User: The target is the lipocalin-like domain-containing protein from Hoylesella buccalis.

Target sequence: MTSCGDDDSVEDISFVKGELYQTTWSGQQVYYDNQGNVKAVEHFYLEFQKEPTAYYIQTDEEDIQRKSFTYKIEGKMLYAVDGVIFGHWTILEKTKNKMTMQAFKPKKCLVVLNRIS

Starting minibinder: NLSKAERRLAIANIVFPAFKYIEEMRQEMLEEAGGNEEAEEEIDDEVAFSHSILKDIADRLLEAVDQ

Predicted complex (target, then binder):
């Protein structure tokens, strides 16, 4: 289907195939209250291996727990299942070493990822 | 017979298109809302609800695979 004007110019904020392979990210998830104030911030790490395998590493508890999840990247979307990282995540801002993403888990939230390797 | 890993991937292959569809519908509804913040909040609440239902279904399917 052809639309009037061009498609949205968001190719700079899309995943490149294989981009996450063998990367590790420090992440935080920001929760907001109804007034728009920061209610909570959750910290974690993500370790991406070859699709579809990744790991979520919880750092908010005394013990470090590493849990696998299944993921896929497509366009500006990251999809995940299995455990804590269930959902779809949309890139809002992206550089080589930082991603800001919107997610539903199940409530809408902001996730900020900073690459550490 | 499929391995546990293959069955889990098959479930993901069903769930991932559903996530794509939910986001596509969200974008269409947001466009129709025309920047109205109250309407946008209702749209995101509906997406969150759809997401929670999908999570319940996926969790049950994945749990059955692991038995």
């Amino acid at each position: 289907m052809t639309s009037c004007g061009d498609d949205d110019s968001v190719e700079d904020i899309s995943f490149v195939k294989g981009e996450l392979y063998q990367t590790t990210w420090s992440g935080q998830q920001v929760y907001y209250d109804n007034q728009g104030n920061v209610k909570a911030v959750e910290h974690f790490y993500l370790e991406f291996q070859k699709e579809p395998t990744a790991y979520y590493i919880q750092t908010d508890e005394e013990d470090i727990q590493r849990k696998s999840f299944t993921y896929k990247i497509e366009g500006k979307m990251l999809y995940a299942v299995d455990g804590v990282i269930f959902g779809h995540w949309t890139i809002l801002e992206k550089t080589k070493n930082k991603m800001t993403m919107q997610a539903f888990k199940p409530k809408k939230c902001l996730v900020v990822l900073n690459r550490i390797s | 017979n499929l391995s546990k890993a293959e069955r889990r991937l098959a479930i993901a292959n069903i769930v991932f298109p559903a996530f794509k569809y939910i986001e596509e519908m969200r974008q269409e509804m947001l466009e129709e809302a025309g920047g109205n913040e109250e309407a946008e909040e209702e749209i995101d609440d509906e997406v969150a609800f759809s997401h929670s239902i999908l999570k319940d279904i996926a969790d049950r399917l994945l749990e059955a695979v692991d038995q």

Advisor: All structures and binding outcomes here are computed predictions, and none comes from an experiment.

User: What happens with valine in place of the binder's Ala12 and glutamine in place of Arg26?

Advisor: The modelled interface deteriorates sharply. Both sit on helix 1, where Ala12 touches target Thr70 and Arg26 lies against target Phe104, near the like-charged Lys108. The mutant cannot be placed reliably, so no new contacts explain the loss. The starting design remains the template.

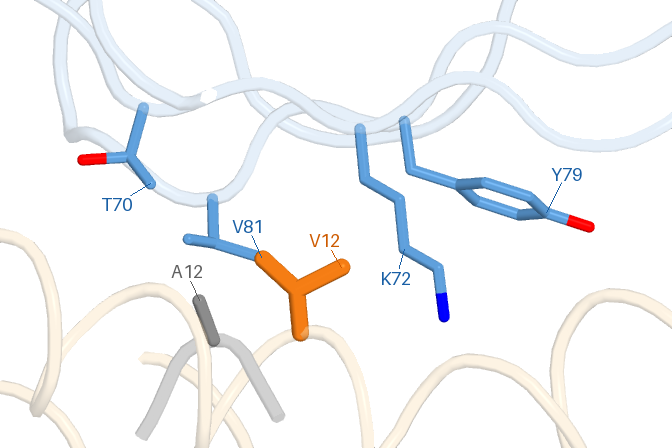
Valine in place of Ala12 near target Thr70 and Val81, with the old side chain gray, the new orange and target residues blue. These views use one predicted model apiece and draw its polar contacts as dashes; the text follows the consensus of the predictions, so the two can differ.

User: And alanine in place of Pro17?

Advisor: This mutation is predicted to be helpful and enters the template. Neither residue keeps contact with the target. Proline interrupts helical hydrogen bonding, so alanine may steady helix 1.

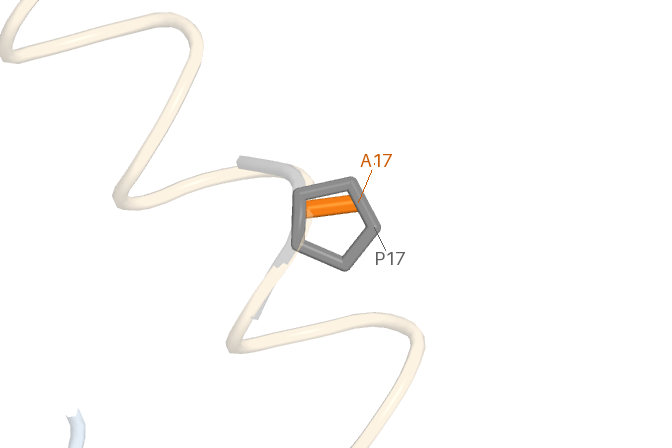
Alanine in place of Pro17, with no target residue near enough to draw.

User: What about methionine in place of Phe19 and leucine in place of His51?

Advisor: The mutant outperforms in silico and becomes the template. On helix 1, Met19 keeps phenylalanine's contacts with target Tyr79, Phe86, Gly87 and His88. On helix 2, Leu51 still meets target His88, Phe104 and Pro106, exchanging Gly87 and a hydrogen bond to His88 for contact with Phe86. Aliphatic chains may fit this aromatic patch better, though neither mutation can be credited alone.

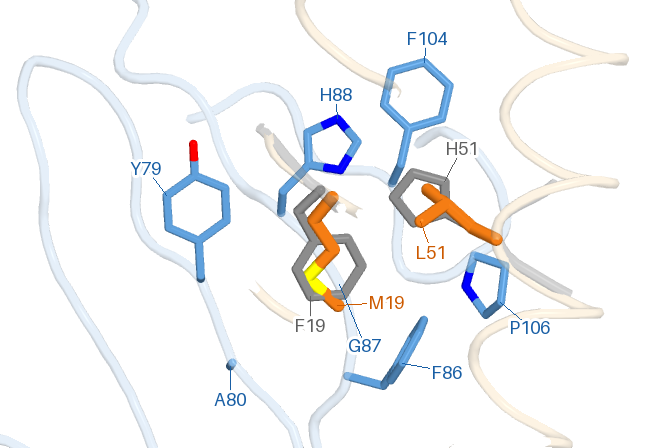
Methionine and leucine in place of Phe19 and His51, near target Tyr79, Phe86, His88 and Phe104.

User: Alanine in place of Glu23, with valine in place of Leu62?

Advisor: The pair is predicted to be harmful and is dropped. Ala23, on helix 1, still touches target His88 but loses glutamate's hydrogen bond to it and the contact with Met77. On helix 2, Val62 scarcely reaches leucine's partner, target Asp82. Either shortening could be responsible.

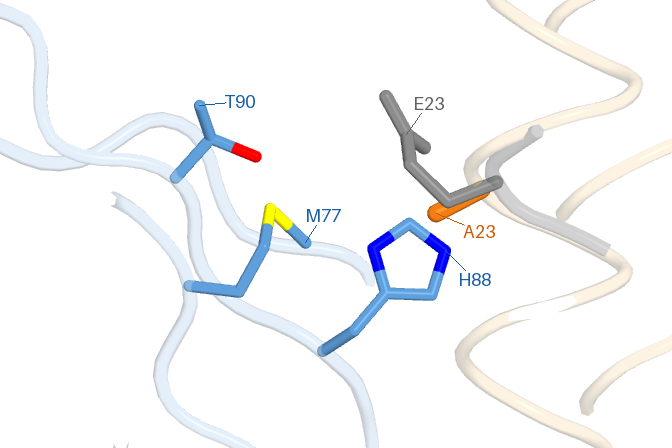
Alanine in place of Glu23, near target Met77 and His88.

User: How does serine in place of Val15 fare?

Advisor: It is predicted to be harmless, without gain, so valine stays. Val15, on helix 1, rests against target Val81, which serine only grazes. That hydrophobic contact seems to matter little.

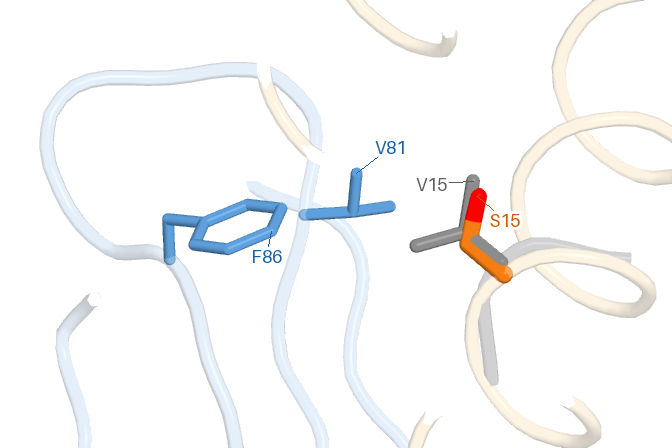
Serine in place of Val15, near target Val81 and Phe86.

User: Valine in place of Phe16, plus tyrosine in place of Asp44?

Advisor: This underperforms in silico, leaving the template unchanged. Phe16, on helix 1, spans target strand residues Thr70 to Lys72 and Tyr79 to Val81, while valine reaches only Lys72 and Tyr79. On helix 2, Tyr44 meets target Pro106 and Lys107, abandoning aspartate's Phe104 contact and Lys108 salt bridge. The binder also shifts, further obscuring the cause.

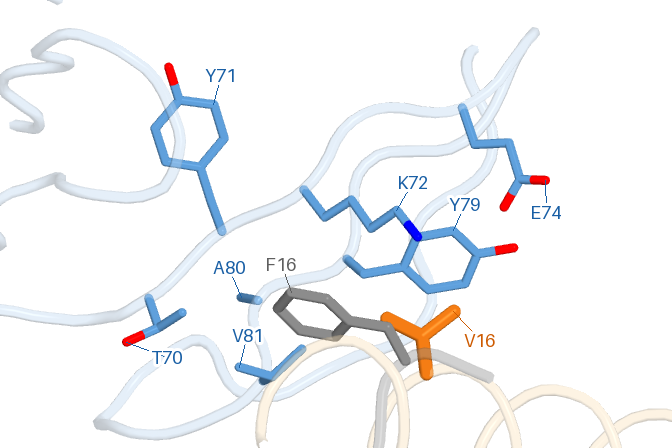
Valine in place of Phe16, near target Lys72 and Tyr79.

User: What of arginine in place of Lys20 and glutamine in place of Leu62?

Advisor: The modelled interface deteriorates, and neither is kept. Arg20, on helix 1, retains the salt bridge to target Glu74 but leaves Tyr79 and approaches Lys72, which may repel it. Gln62 loses most of leucine's contact with target Asp82.

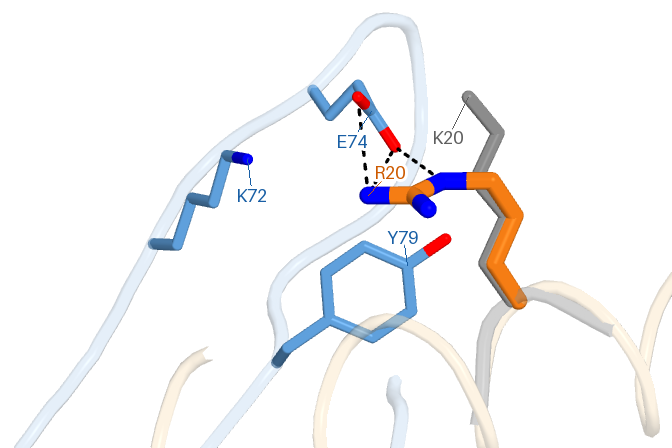
Arginine in place of Lys20, near target Lys72, Glu74 and Tyr79.

User: Histidine in place of Leu9, with arginine in place of Met19?

Advisor: These are predicted to be very harmful, so the template stands. Leu9, on helix 1, touches target Pro52, and Met19 sits among the target's aromatic rings. Burying a charge there is probably costly, but the mutant's placement is too uncertain to tell.

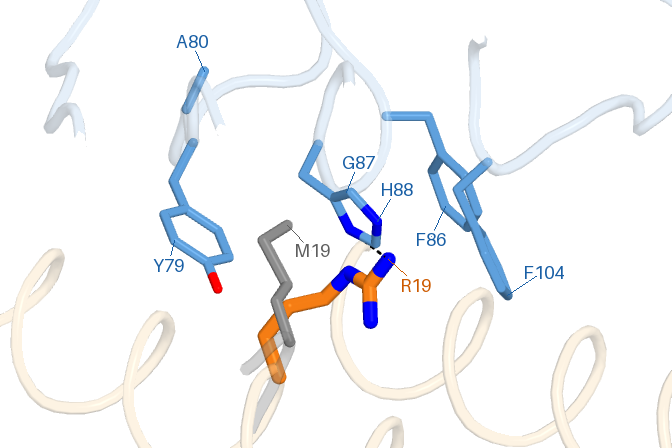
Arginine in place of Met19, near target Tyr79, Phe86 and His88.

User: And tyrosine in place of Phe16?

Advisor: The modelled interface holds about level, and phenylalanine stays. Tyrosine keeps most of the ring's packing and hydrogen bonds to the backbone of target Thr70 and Tyr71, but loses Ala80. Either aromatic ring appears to serve.

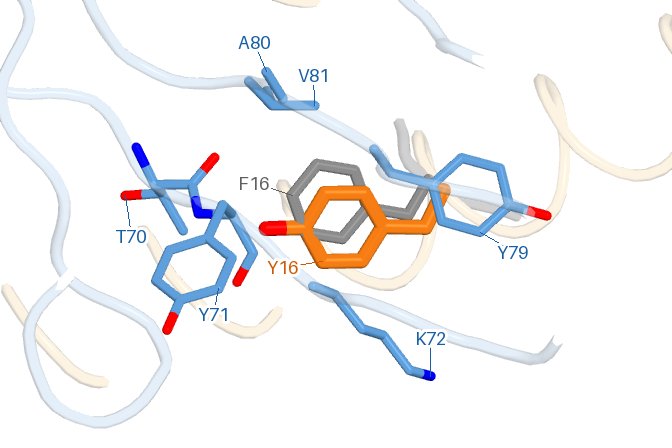
Tyrosine in place of Phe16, near target Thr70, Tyr71 and Tyr79.

User: Leucine in place of Ala12 and tyrosine in place of Met19?

Advisor: The mutant underperforms badly in silico and is discarded. Leu12 touches target Val81 as well as Thr70. Tyr19 trades target His88 for Val81 and hydrogen bonds to the backbone of Ala80 and Gly87. Binder Leu9, Phe16 and Lys20 all lose some packing, so the added bulk may disturb its neighbours.

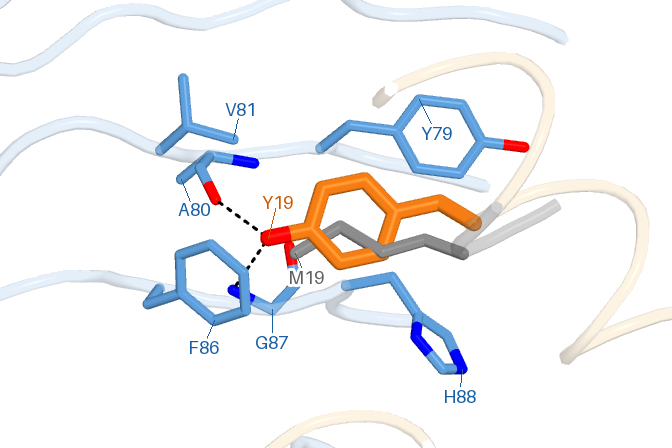
Tyrosine in place of Met19, near target Ala80, Phe86 and Gly87.

User: What about isoleucine in place of Met19 and tyrosine in place of Leu51?

Advisor: The modelled interface deteriorates greatly, so both are dropped. Each position keeps its partners, yet binder Lys20 loses target Tyr79, and binder Glu23 loses target Met77 and its hydrogen bond to His88. Side-chain shape may matter here, beyond hydrophobicity.

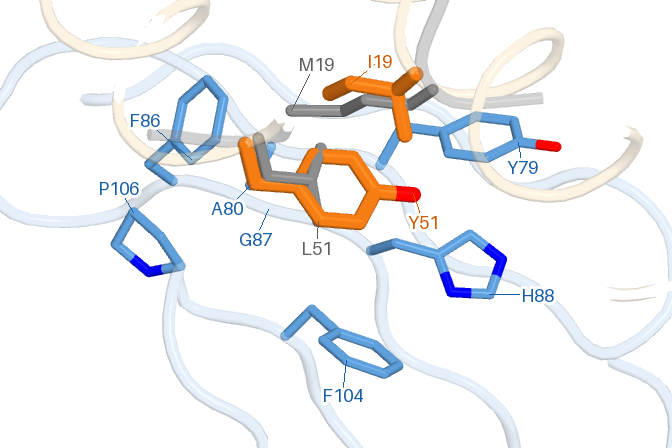
Isoleucine and tyrosine in place of Met19 and Leu51, near target Phe86, His88 and Phe104.

User: Valine in place of Ala48, with glutamate in place of Lys55?

Advisor: The modelled interface improves, and both helix 2 mutations join the template. Val48 settles against target Phe104 and Lys107, which alanine only brushes. Glu55 keeps target Phe86, leaves Pro106 and forms a salt bridge with Lys105. Fuller packing and a charge suited to this lysine-rich loop may both contribute.

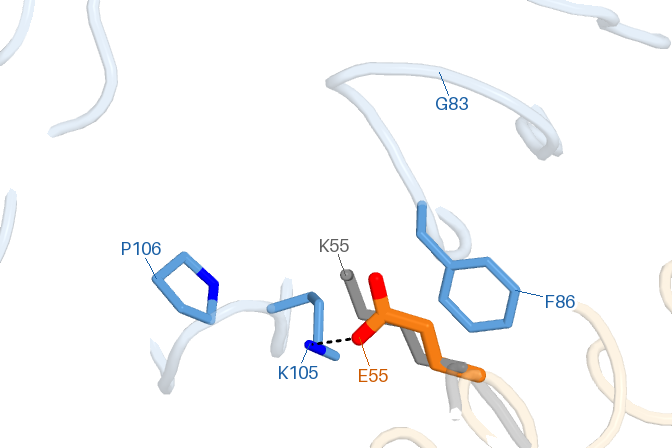
Glutamate in place of Lys55, near target Phe86 and Lys105.

User: Leucine in place of Ala10 and glutamine in place of Glu55?

Advisor: Together they are predicted to be harmless but no better, so the template stays. Position 10, on helix 1, has no lasting target contact either way. Gln55 hydrogen bonds to target Lys105, apparently an adequate substitute for the salt bridge.

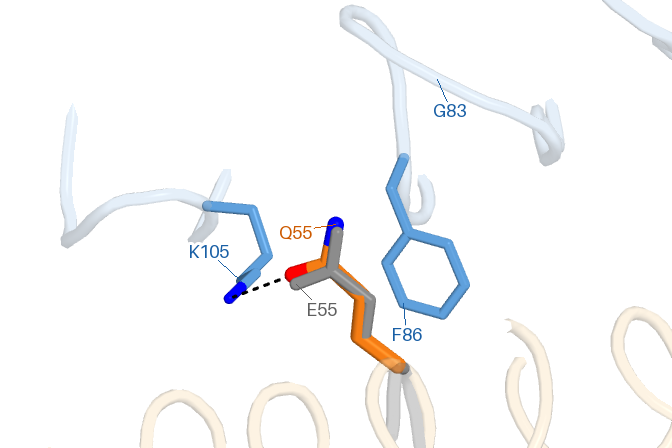
Glutamine in place of Glu55, near target Phe86 and Lys105.

User: How about valine in place of Phe16 with tyrosine in place of Glu55?

Advisor: In silico this underperforms severely and is set aside. Of phenylalanine's broad footprint, Val16 retains only target Tyr79. Tyr55 hydrogen bonds to the backbone of target Phe104 but forfeits the Lys105 salt bridge. Losing the ring at position 16 is a plausible cause, though not isolated.

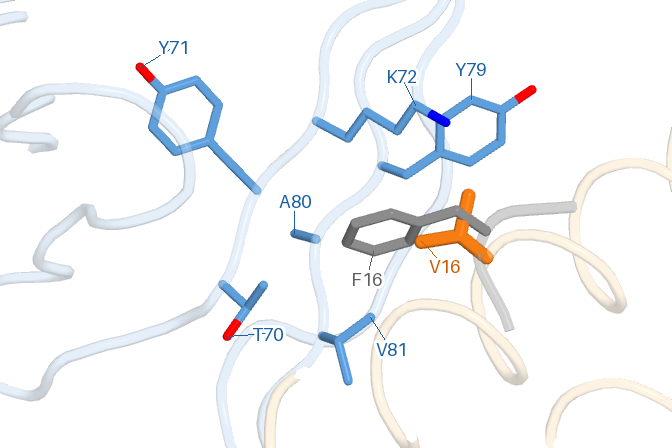
Valine in place of Phe16, near target Tyr71, Tyr79 and Val81.

User: Serine in place of Leu54 and methionine in place of Glu55?

Advisor: The combination is predicted to be very harmful and is not kept. Leu54, on helix 2, lies against target Phe86, which small, polar serine hardly reaches. Met55 touches target Phe86 and Pro106 but cannot pair with Lys105. Both losses may count.

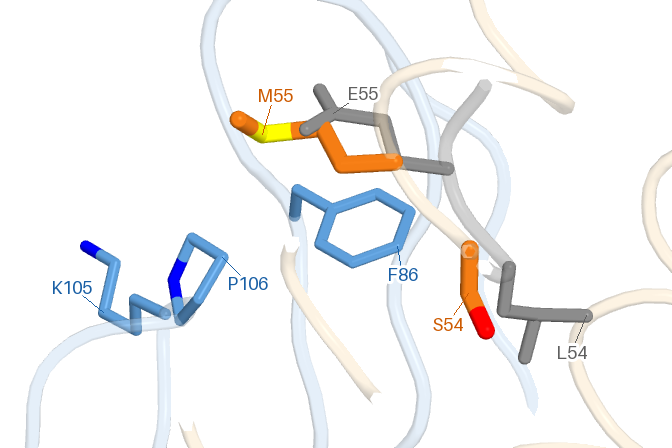
Serine and methionine in place of Leu54 and Glu55, near target Phe86, Lys105 and Pro106.

User: Alanine in place of Leu51, plus phenylalanine in place of Leu54?

Advisor: The modelled interface deteriorates steeply, so both leucines stay. Ala51 loses target His88 and Phe104, and both new side chains merely skim target Phe86. Alanine is probably too short, while phenylalanine may be the wrong shape.

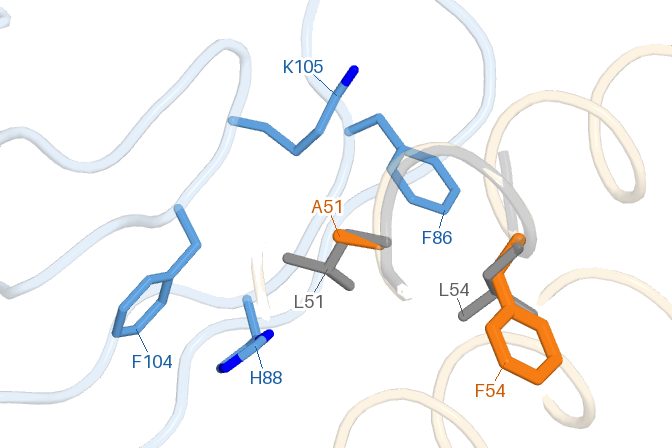
Alanine and phenylalanine in place of Leu51 and Leu54, near target Phe86, His88 and Phe104.

User: Glutamine in place of Arg8 and tyrosine in place of Glu55?

Advisor: The mutant underperforms in silico and is dropped. Gln8, on helix 1, loses arginine's salt bridge to target Asp82. Tyr55 again gives up the bridge to target Lys105, and its hydrogen bond to the Phe104 backbone seems not to compensate.

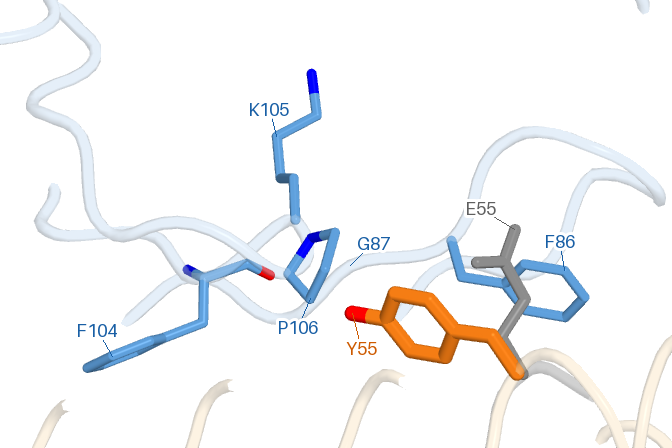
Tyrosine in place of Glu55, near target Phe86, Phe104 and Lys105.

User: Which design is best overall?

Advisor: It carries Ala17, Met19, Val48, Leu51 and Glu55, far outperforms the starting design in silico, and has a confidently predicted interface.

Final sequence: NLSKAERRLAIANIVFAAMKYIEEMRQEMLEEAGGNEEAEEEIDDEVVFSLSILEDIADRLLEAVDQ

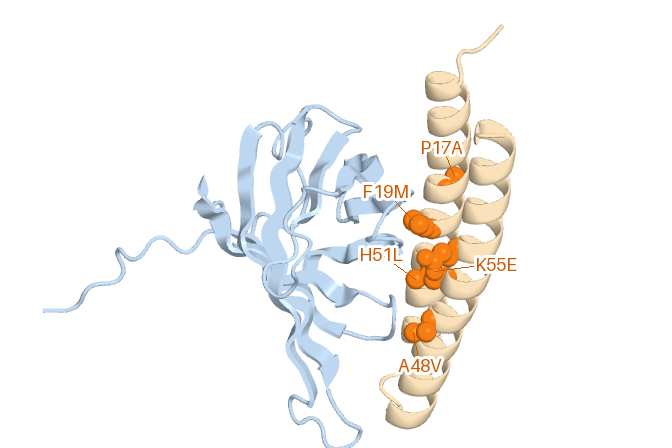
The final complex, with the target pale blue, the binder pale orange and mutated side chains as orange spheres.

User: What does this target want from a binder?

Advisor: The predictions favor a closely fitted hydrophobic core: an aromatic ring at binder position 16 across the target's strands, methionine at 19 among target Tyr79, Phe86 and His88, and Val48, Leu51 and Leu54 over the target's Phe104 and Phe86 loops. Alanine is preferred to proline at 17.

Around that core, they favor complementary polar partners: binder Arg8, Lys20, Glu23 and Asp44 facing target Asp82, Glu74, His88 and Lys108 respectively, and glutamate or glutamine at 55 facing target Lys105.

They disfavor mutants that shrink binder positions 16, 23 or 51, enlarge 12, replace Leu54 or Leu62, put arginine, tyrosine or isoleucine at 19, or put tyrosine at 51 or 55. These warnings come from paired mutations, so blame on any single position remains an inference.